The target is an EscE/YscE/SsaE family type III secretion system needle protein co-chaperone from Alphaproteobacteria.

Target sequence: MSDRTLELEELEKLLSDDPNGVELKRLLEKLSAAKSSVVREMDRGVSPEVYAQLTLLAQAYNSGIDALPKLWANINHSE

Starting nanobody binder, numbered sequentially along the chain: EVQLAESGGGLVEPGGSLRLSCAASGRYFWLYNFGWGRQAPGKQRELVATIFSNGTTGYVDSVKGRFTISRDNAKNTVYLQMNSLKPEDTAVYYCNAQSALSFRGGSSSWGQGTQVTVSS

Predicted structure:
Amino acid sequence: MSDRTLELEELEKLLSDDPNGVELKRLLEKLSAAKSSVVREMDRGVSPEVYAQLTLLAQAYNSGIDALPKLWANINHSE
Amino acid sequence: EVQLAESGGGLVEPGGSLRLSCAASGRYFWLYNFGWGRQAPGKQRELVATIFSNGTTGYVDSVKGRFTISRDNAKNTVYLQMNSLKPEDTAVYYCNAQSALSFRGGSSSWGQGTQVTVSS
């Protein structure tokens, strides 16, 4: 199964088997690296239309980075 | 998965206002990014406003300053406040949902749409 397109149910299963947060950390590192790549592309002087698209993509990555630990905590009751 | 039901469309004069609502059902409403798309006759559907799970928003230039997207996580509802409406805004408006954790164009859901008509 691709790491890039996990369905919510599959992600729930992965995180439920992850009480120590090892998979959580791995996924966050992947998301952070992907966001950093988008930000670097934005810094290359792209067109306004491309800049707007990359901005939305960076915002999507940020929302995932914020949401993933919350989902993990919800599943594992660690709060 | 999330199921979506739009409401609030109608006929309004140029310069008027409408508020669209999107009722969402399913698990983890707070985890979803939502958007509003519109499709005019003979045109492709275009996404005009997005609200992310963390509350940040984005708009296309043609609606910026006139449309406001918002969400109420307690009511599982997304809104689009449309002000200063123009005939060019005439379209079927669709609510869209995608999990914040499937950002690479994975599964997304669209509602059935609500008609907005701006005419004298």
């Amino acid at each position: 199964m691709s790491d890039r397109t996990l369905e919510l149910e599959e992600l729930e299963k992965l995180l439920s088997d992850d009480p120590n947060g090892v998979e959580l950390k791995r996924l966050l590192e992947k998301l952070s690296a992907a966001k950093s790549s988008v930000v670097r592309e934005m810094d290359r002087g792209v067109s306004p239309e491309v800049y707007a698209q990359l901005t939305l993509l960076a915002q999507a990555y940020n929302s995932g980075i914020d949401a993933l630990p919350k989902l993990w905590a919800n599943i594992n009751h660690s709060e | 998965e999330v199921q979506l039901a739009e409401s609030g469309g109608g006929l309004v004069e140029p310069g008027g206002s409408l508020r669209l609502s999107c009722a969402a059902s399913g698990r983890y409403f707070w985890l979803y990014n939502f958007g509003w798309g519109r499709q005019a006759p003979g045109k492709q559907r275009e996404l005009v406003a997005t609200i992310f799970s963390n509350g940040t928003t984005g708009y296309v230039d043609s609606v910026k300053g006139r449309f406001t997207i918002s969400r109420d996580n307690a009511k599982n509802t997304v809104y689009l406040q449309m002000n200063s409406l123009k005939p060019e805004d005439t379209a079927v408006y669709y609510c869209n949902a995608q999990s914040a954790l499937s950002f690479r164009g994975g599964s997304s859901s669209w509602g059935q749409g609500t008609q907005v008509t701006v005419s004298s």

All structures and binding outcomes here are computed predictions, not measurements.

## Design 1: Phe52Asn

Binder Phe52, in CDR2, packs against target Leu56, Gln59, Ala60 and Ser63. Does Phe52Asn improve or worsen binding?

Prediction: It worsens it. Asn52 reaches only Ser63, probably being too small and polar to cover this helical patch.

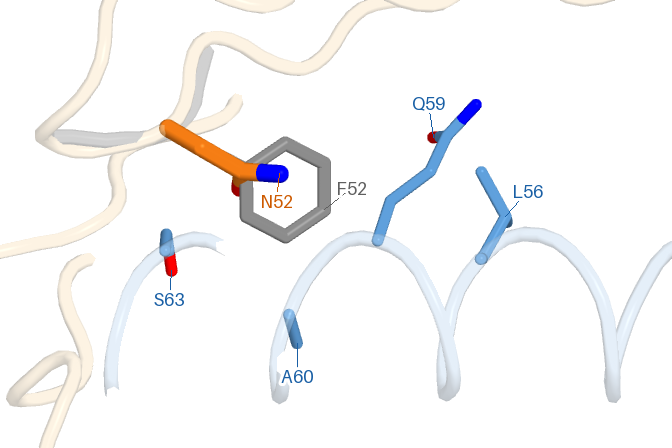
Phe52Asn beside target Leu56, Gln59, Ala60 and Ser63, with the old side chain gray, the new orange and the target blue. Dashes in these pictures mark polar contacts in a single prediction; the text counts only contacts that most of the models share.

## Design 2: Arg27Leu + Arg104Lys

Binder Arg27, in CDR1, forms a salt bridge with target Glu12, while Arg104, in CDR3, grazes target Arg4, Thr5 and Tyr61. What consequence does Arg27Leu + Arg104Lys have?

Prediction: Binding becomes weaker. Neither replacement holds a steady contact. The lost salt bridge is a plausible cause, though neither mutation is tried alone.

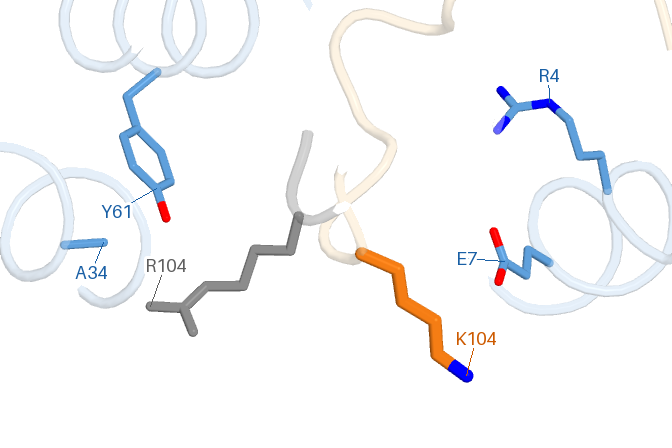
Arg104Lys with target Arg4, Glu7, Ala34 and Tyr61.

## Design 3: Phe52Tyr + Ser107Asn

Binder Phe52 covers the patch from target Leu56 to Ser63, and Ser107, in CDR3, brushes target Glu7. With Phe52Tyr + Ser107Asn, is the binder less sticky?

Prediction: Yes, less sticky. Tyr52 hydrogen-bonds to Gln59 but loses Leu56, and Asn107 still only brushes Glu7. Either mutation could be responsible.

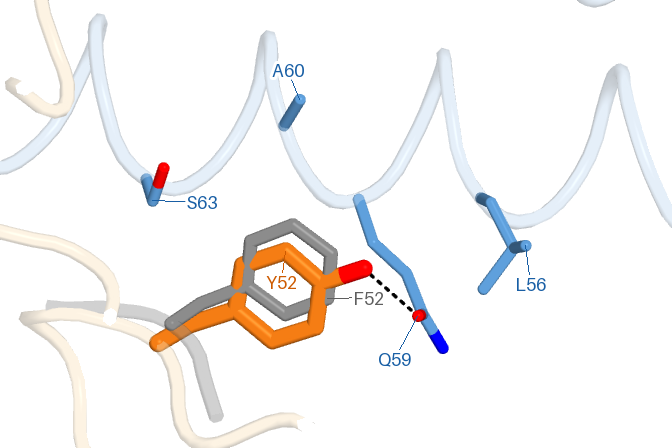
Phe52Tyr with target Leu56, Gln59, Ala60 and Ser63.

## Design 4: Arg104Leu + Ser107Gly

Binder Arg104 and Ser107 only skim the target, near its N-terminus and Tyr61. How would Arg104Leu + Ser107Gly fare against the current lead, still the starting design?

Prediction: Likely better, and it becomes the lead. Leu104 packs against target Leu27, Lys30, Leu31 and Leu68, and binder residues 104 and 106 form backbone hydrogen bonds with target Leu6. Burying leucine among leucines probably helps. Gly107 has no steady contact but may let the loop settle.

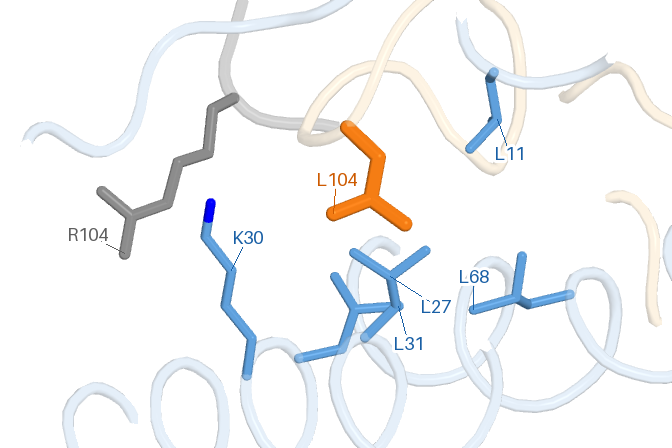
Arg104Leu with target Leu11, Leu27, Lys30, Leu31 and Leu68, the old binder overlaid on the new pose.

## Design 5: Ser53Thr + Leu104Phe

Binder Ser53, in CDR2, lightly touches target Ser63 and Ala67, while Leu104 occupies the leucine-rich pocket. Does Ser53Thr + Leu104Phe help or hurt binding?

Prediction: It hurts. Phe104 keeps the pocket leucines but loses target Lys30. Thr53 hydrogen-bonds to Ser63, yet binder Phe52 loses Ser63 and Asn54 loses its hydrogen bond to target Asp66. The branched threonine may disturb CDR2.

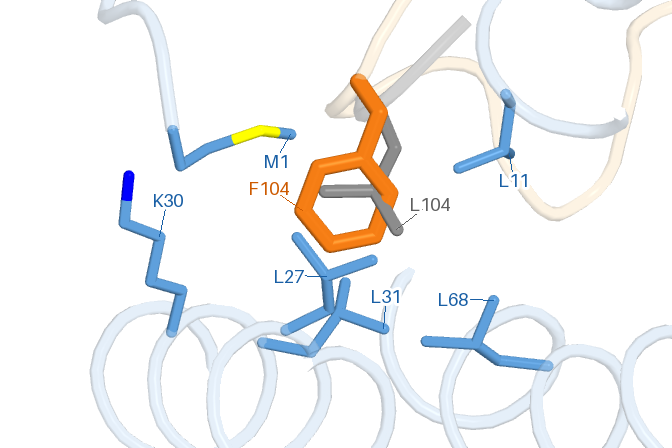
Leu104Phe with target Leu11, Leu27, Lys30, Leu31 and Leu68.

## Design 6: Tyr28Arg

Binder Tyr28, in CDR1, packs against target Leu8, Glu12 and Leu71 and hydrogen-bonds to Glu12. What does Tyr28Arg do to binding?

Prediction: Binding becomes stronger, making this the lead. Arg28 forms a salt bridge with Glu12, hydrogen-bonds to target Asn74 and still rests on Leu71. A long, positive side chain seems to suit this mixed acidic and greasy surface.

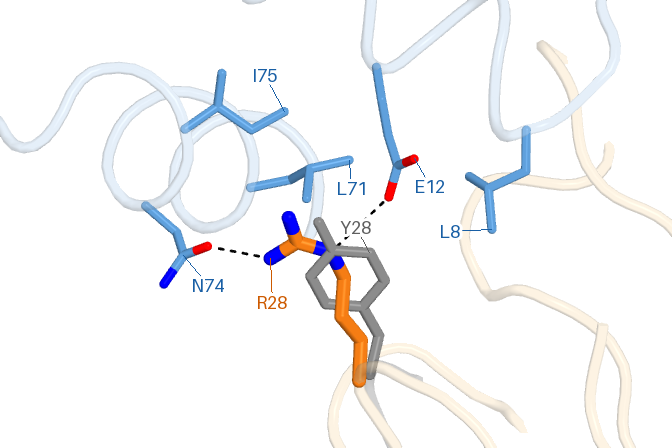
Tyr28Arg with target Leu8, Glu12, Leu71, Asn74 and Ile75.

## Design 7: Arg28Gly

Binder Arg28 links target Glu12, Leu71 and Asn74. Does Arg28Gly make the binder less sticky?

Prediction: Yes, less sticky. Glycine has no side chain and keeps none of these contacts, which likely explains the decline.

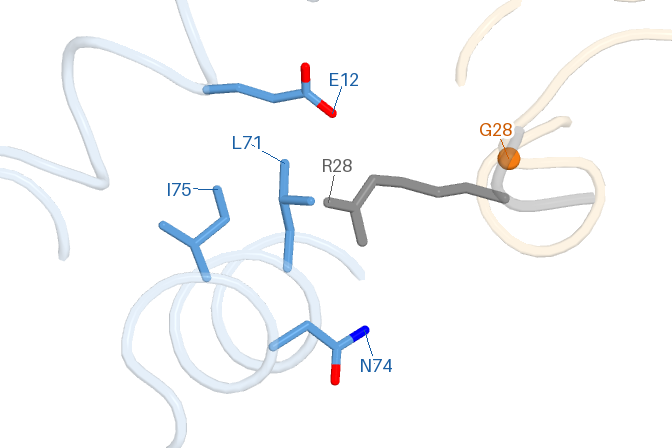
Arg28Gly with target Glu12, Leu71, Asn74 and Ile75.

## Design 8: Leu31Ile

Binder Leu31, in CDR1, rests on target Leu8. How would Leu31Ile compare with the current lead?

Prediction: Likely on par, so the lead stays. Ile31 keeps Leu8 and adds target Leu71, while binder residue 104 loses its backbone bond to target Leu6. The similarly sized hydrophobic residue appears tolerated.

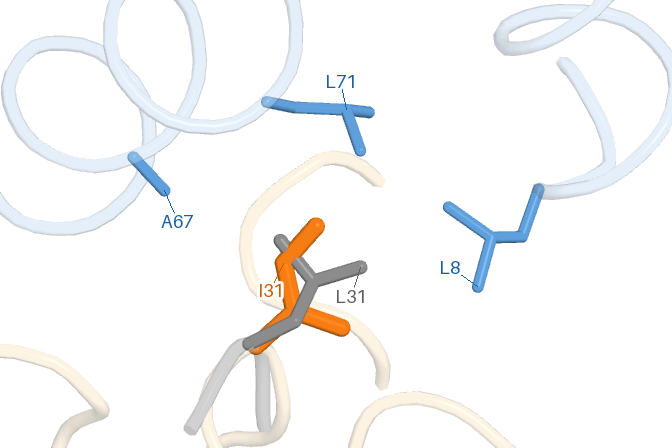
Leu31Ile with target Leu8, Ala67 and Leu71.

## Design 9: Thr57His + Leu104Phe

Binder Thr57, in CDR2, grazes target Gln59, and Leu104 packs against target Leu27, Leu31 and Leu68. Does Thr57His + Leu104Phe improve or worsen binding?

Prediction: It improves it, and both mutations join the lead. His57 and Phe104 keep their predecessors' contacts, but binder Phe103 shifts from target Leu57 and Ala60 to Lys30, Leu31 and Ala34. That repacking may help. Since Leu104Phe also appears in the weaker Design 5, its partner mutation seems to matter.

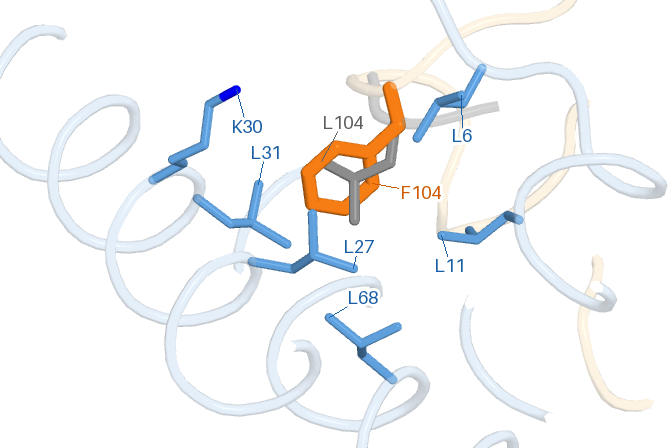
Leu104Phe with target Leu6, Leu11, Leu27, Lys30, Leu31 and Leu68.

## Design 10: Leu101Trp

Binder Leu101, in CDR3, lies against target Leu11, Gly64 and Leu68. What follows from Leu101Trp?

Prediction: Binding becomes weaker. Trp101 trades Gly64 for target Leu8 and hydrogen-bonds to the target Leu6 backbone. Binder Phe104 loses its own bond to Leu6 and binder Leu31 leaves Leu8, suggesting that the large ring displaces its neighbors.

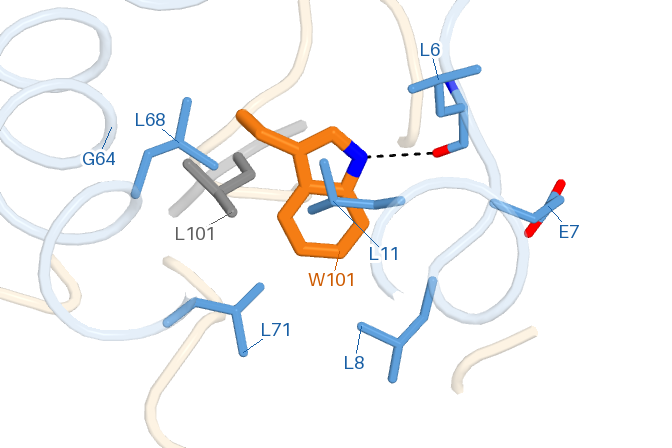
Leu101Trp with target Leu6, Leu8, Leu11, Gly64 and Leu68.

## Design 11: Phe104Asn

Binder Phe104 sits among target Leu27, Leu31 and Leu68, its backbone bonded to target Leu6. Is the Phe104Asn variant less sticky?

Prediction: Yes, less sticky. Asn104 makes no steady contact, and binder Phe103 loses target Lys30 and Ala34. A polar amide is probably a poor match for the greasy pocket.

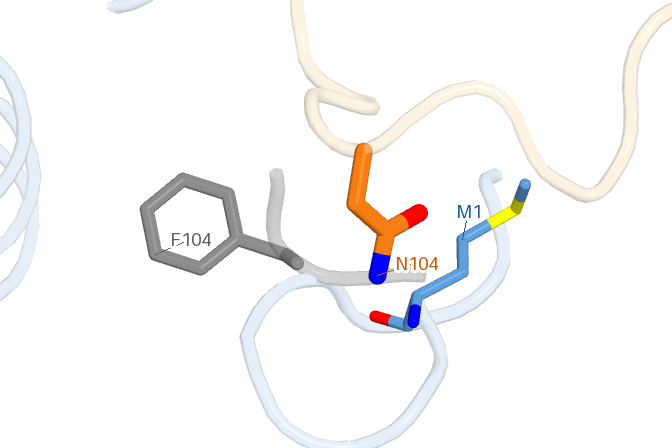
Phe104Asn with target Met1, the old binder overlaid on the new pose.

## Design 12: Asn33Gly

Binder Asn33, in CDR1, hydrogen-bonds to target Ser63. How would Asn33Gly fare against the current lead?

Prediction: Likely far worse. The bond disappears, binder Phe103 shifts and Phe104 loses target Leu68. Asn33 may therefore both grip the target and position CDR3.

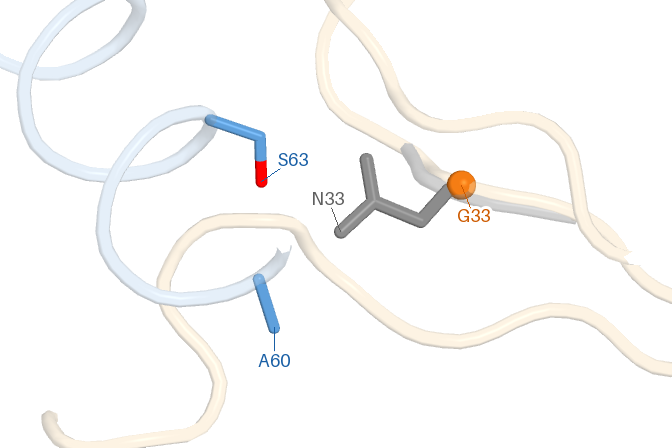
Asn33Gly with target Ala60 and Ser63.

## Design 13: Leu31Trp

Binder Leu31 touches only target Leu8. Does Leu31Trp help or hurt binding?

Prediction: It hurts greatly. Trp31 reaches target Leu8, Leu11, Ala67, Leu68 and Leu71, but binder Ala100, Leu101 and Phe103 lose target Ser63, Gly64 and Lys30, respectively. Its bulk probably pushes CDR3 aside, outweighing the added packing.

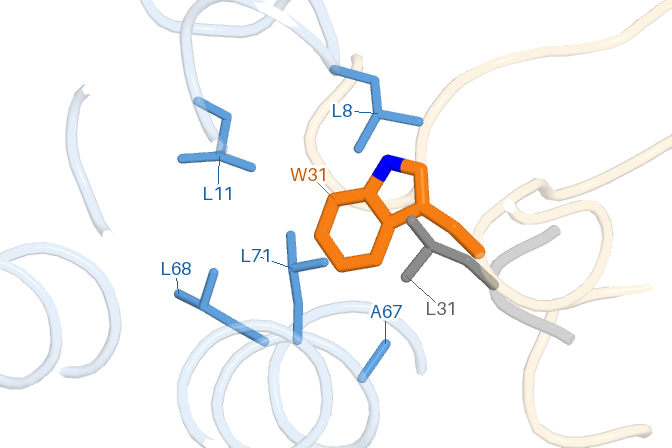
Leu31Trp with target Leu8, Leu11, Ala67, Leu68 and Leu71.

## Design 14: Gln98Lys + Phe104Asn

Binder Gln98, in CDR3, has no steady target contact, while Phe104 fills the leucine pocket. What effect does Gln98Lys + Phe104Asn have?

Prediction: Binding becomes weaker. Lys98 gains no steady contact, and Asn104 only brushes target Arg4. As Design 11 suggests, vacating the pocket could alone explain this.

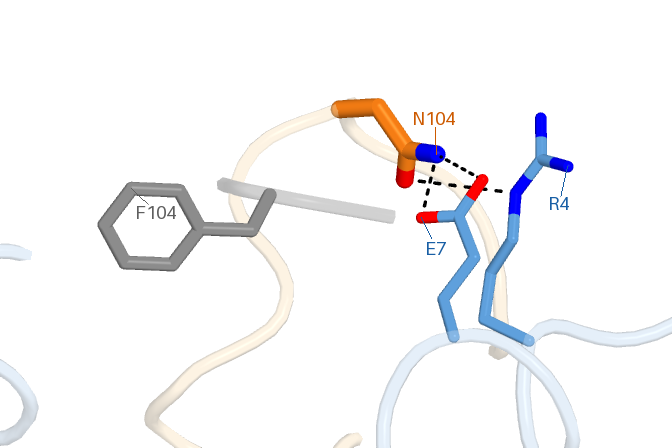
Phe104Asn with target Arg4 and Glu7, the old binder overlaid on the new pose.

## Design 15: Tyr32Gly + Phe104Leu

Binder Tyr32, in CDR1, grazes target Leu8, and Phe104 packs against the pocket leucines. Does Tyr32Gly + Phe104Leu reduce stickiness?

Prediction: Yes, it does. Gly32 has no steady contact, binder Leu31 loses Leu8, and Leu104 merely skims target Thr5, Leu6 and Leu11. Leucine filled the pocket in earlier leads, so losing Tyr32 may unsettle the loops, though the effects are not separated.

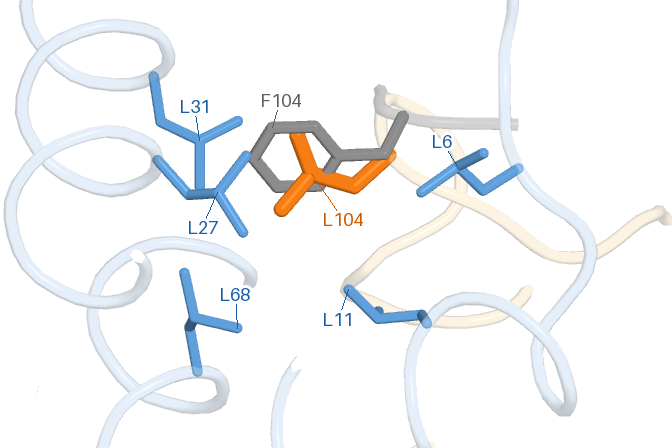
Phe104Leu with target Leu6, Leu11, Leu27, Leu31 and Leu68.

## Design 16: Ser53Val + Phe104Asn

Binder Ser53 lies lightly against target Ser63 and Ala67, and Phe104 occupies the pocket. How would Ser53Val + Phe104Asn compare with the current lead?

Prediction: Likely far worse. Asn104 leaves the pocket to hydrogen-bond with target Asp3 and Thr5. Val53 packs on Ser63, while binder Asn54 loses both Ser63 and target Asp66. The drop exceeds that of Phe104Asn alone, suggesting that valine, like threonine, disturbs CDR2.

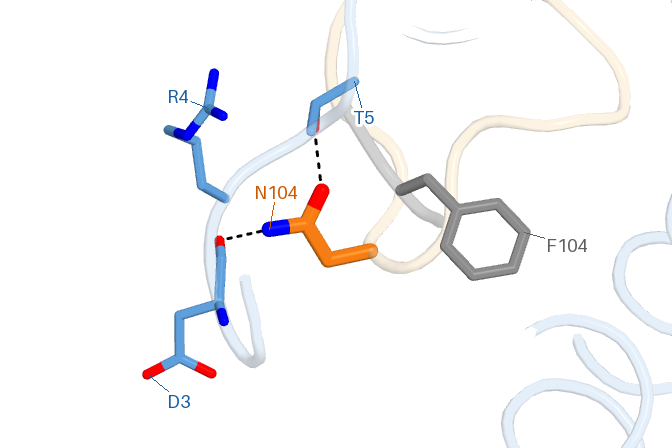
Phe104Asn with target Asp3, Arg4 and Thr5, the old binder overlaid on the new pose.

## What this target wants from a binder

The best overall is Design 9, carrying Tyr28Arg + Thr57His + Arg104Phe + Ser107Gly. It is predicted to bind far better than the start, with a confidently modelled interface.

Final sequence: EVQLAESGGGLVEPGGSLRLSCAASGRRFWLYNFGWGRQAPGKQRELVATIFSNGTHGYVDSVKGRFTISRDNAKNTVYLQMNSLKPEDTAVYYCNAQSALSFFGGGSSWGQGTQVTVSS

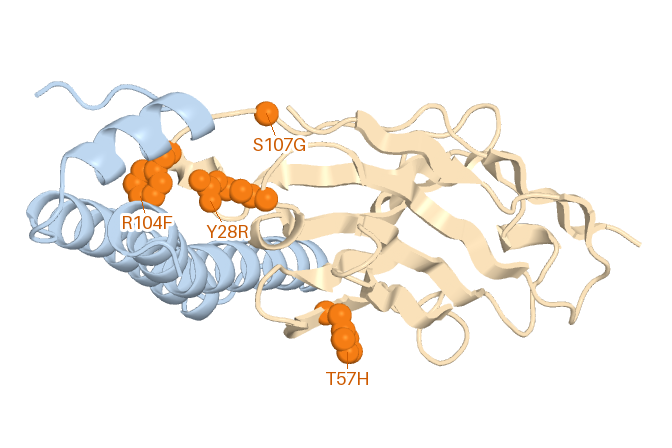
The final complex, with the target pale blue, the binder pale orange and side chains that differ from the start as orange spheres.

The predictions favor a hydrophobic CDR3. Binder position 104 suits phenylalanine or leucine against target Leu27, Leu31 and Leu68, with the loop's backbone bonded to target Leu6. Alongside, binder Phe103 covers target Lys30, Leu31, Ala34 and Tyr61, and Leu101 fits against target Gly64.

In CDR1, they favor arginines at binder positions 27 and 28 facing target Glu12, leucine or isoleucine at 31 on target Leu8, and Asn33 bonded to target Ser63. Binder Trp30, never varied, rests on target Lys70 and Leu71. In CDR2, they favor Phe52 on the helix around target Ala60 and a small Ser53, beside which Asn54 bonds to target Asp66.

They disfavor tryptophan at binder positions 31 and 101, glycine at 28 and 33, asparagine at 52 and 104, and probably branched residues at 53. Added contacts appear to be of little use when they displace those of neighboring residues.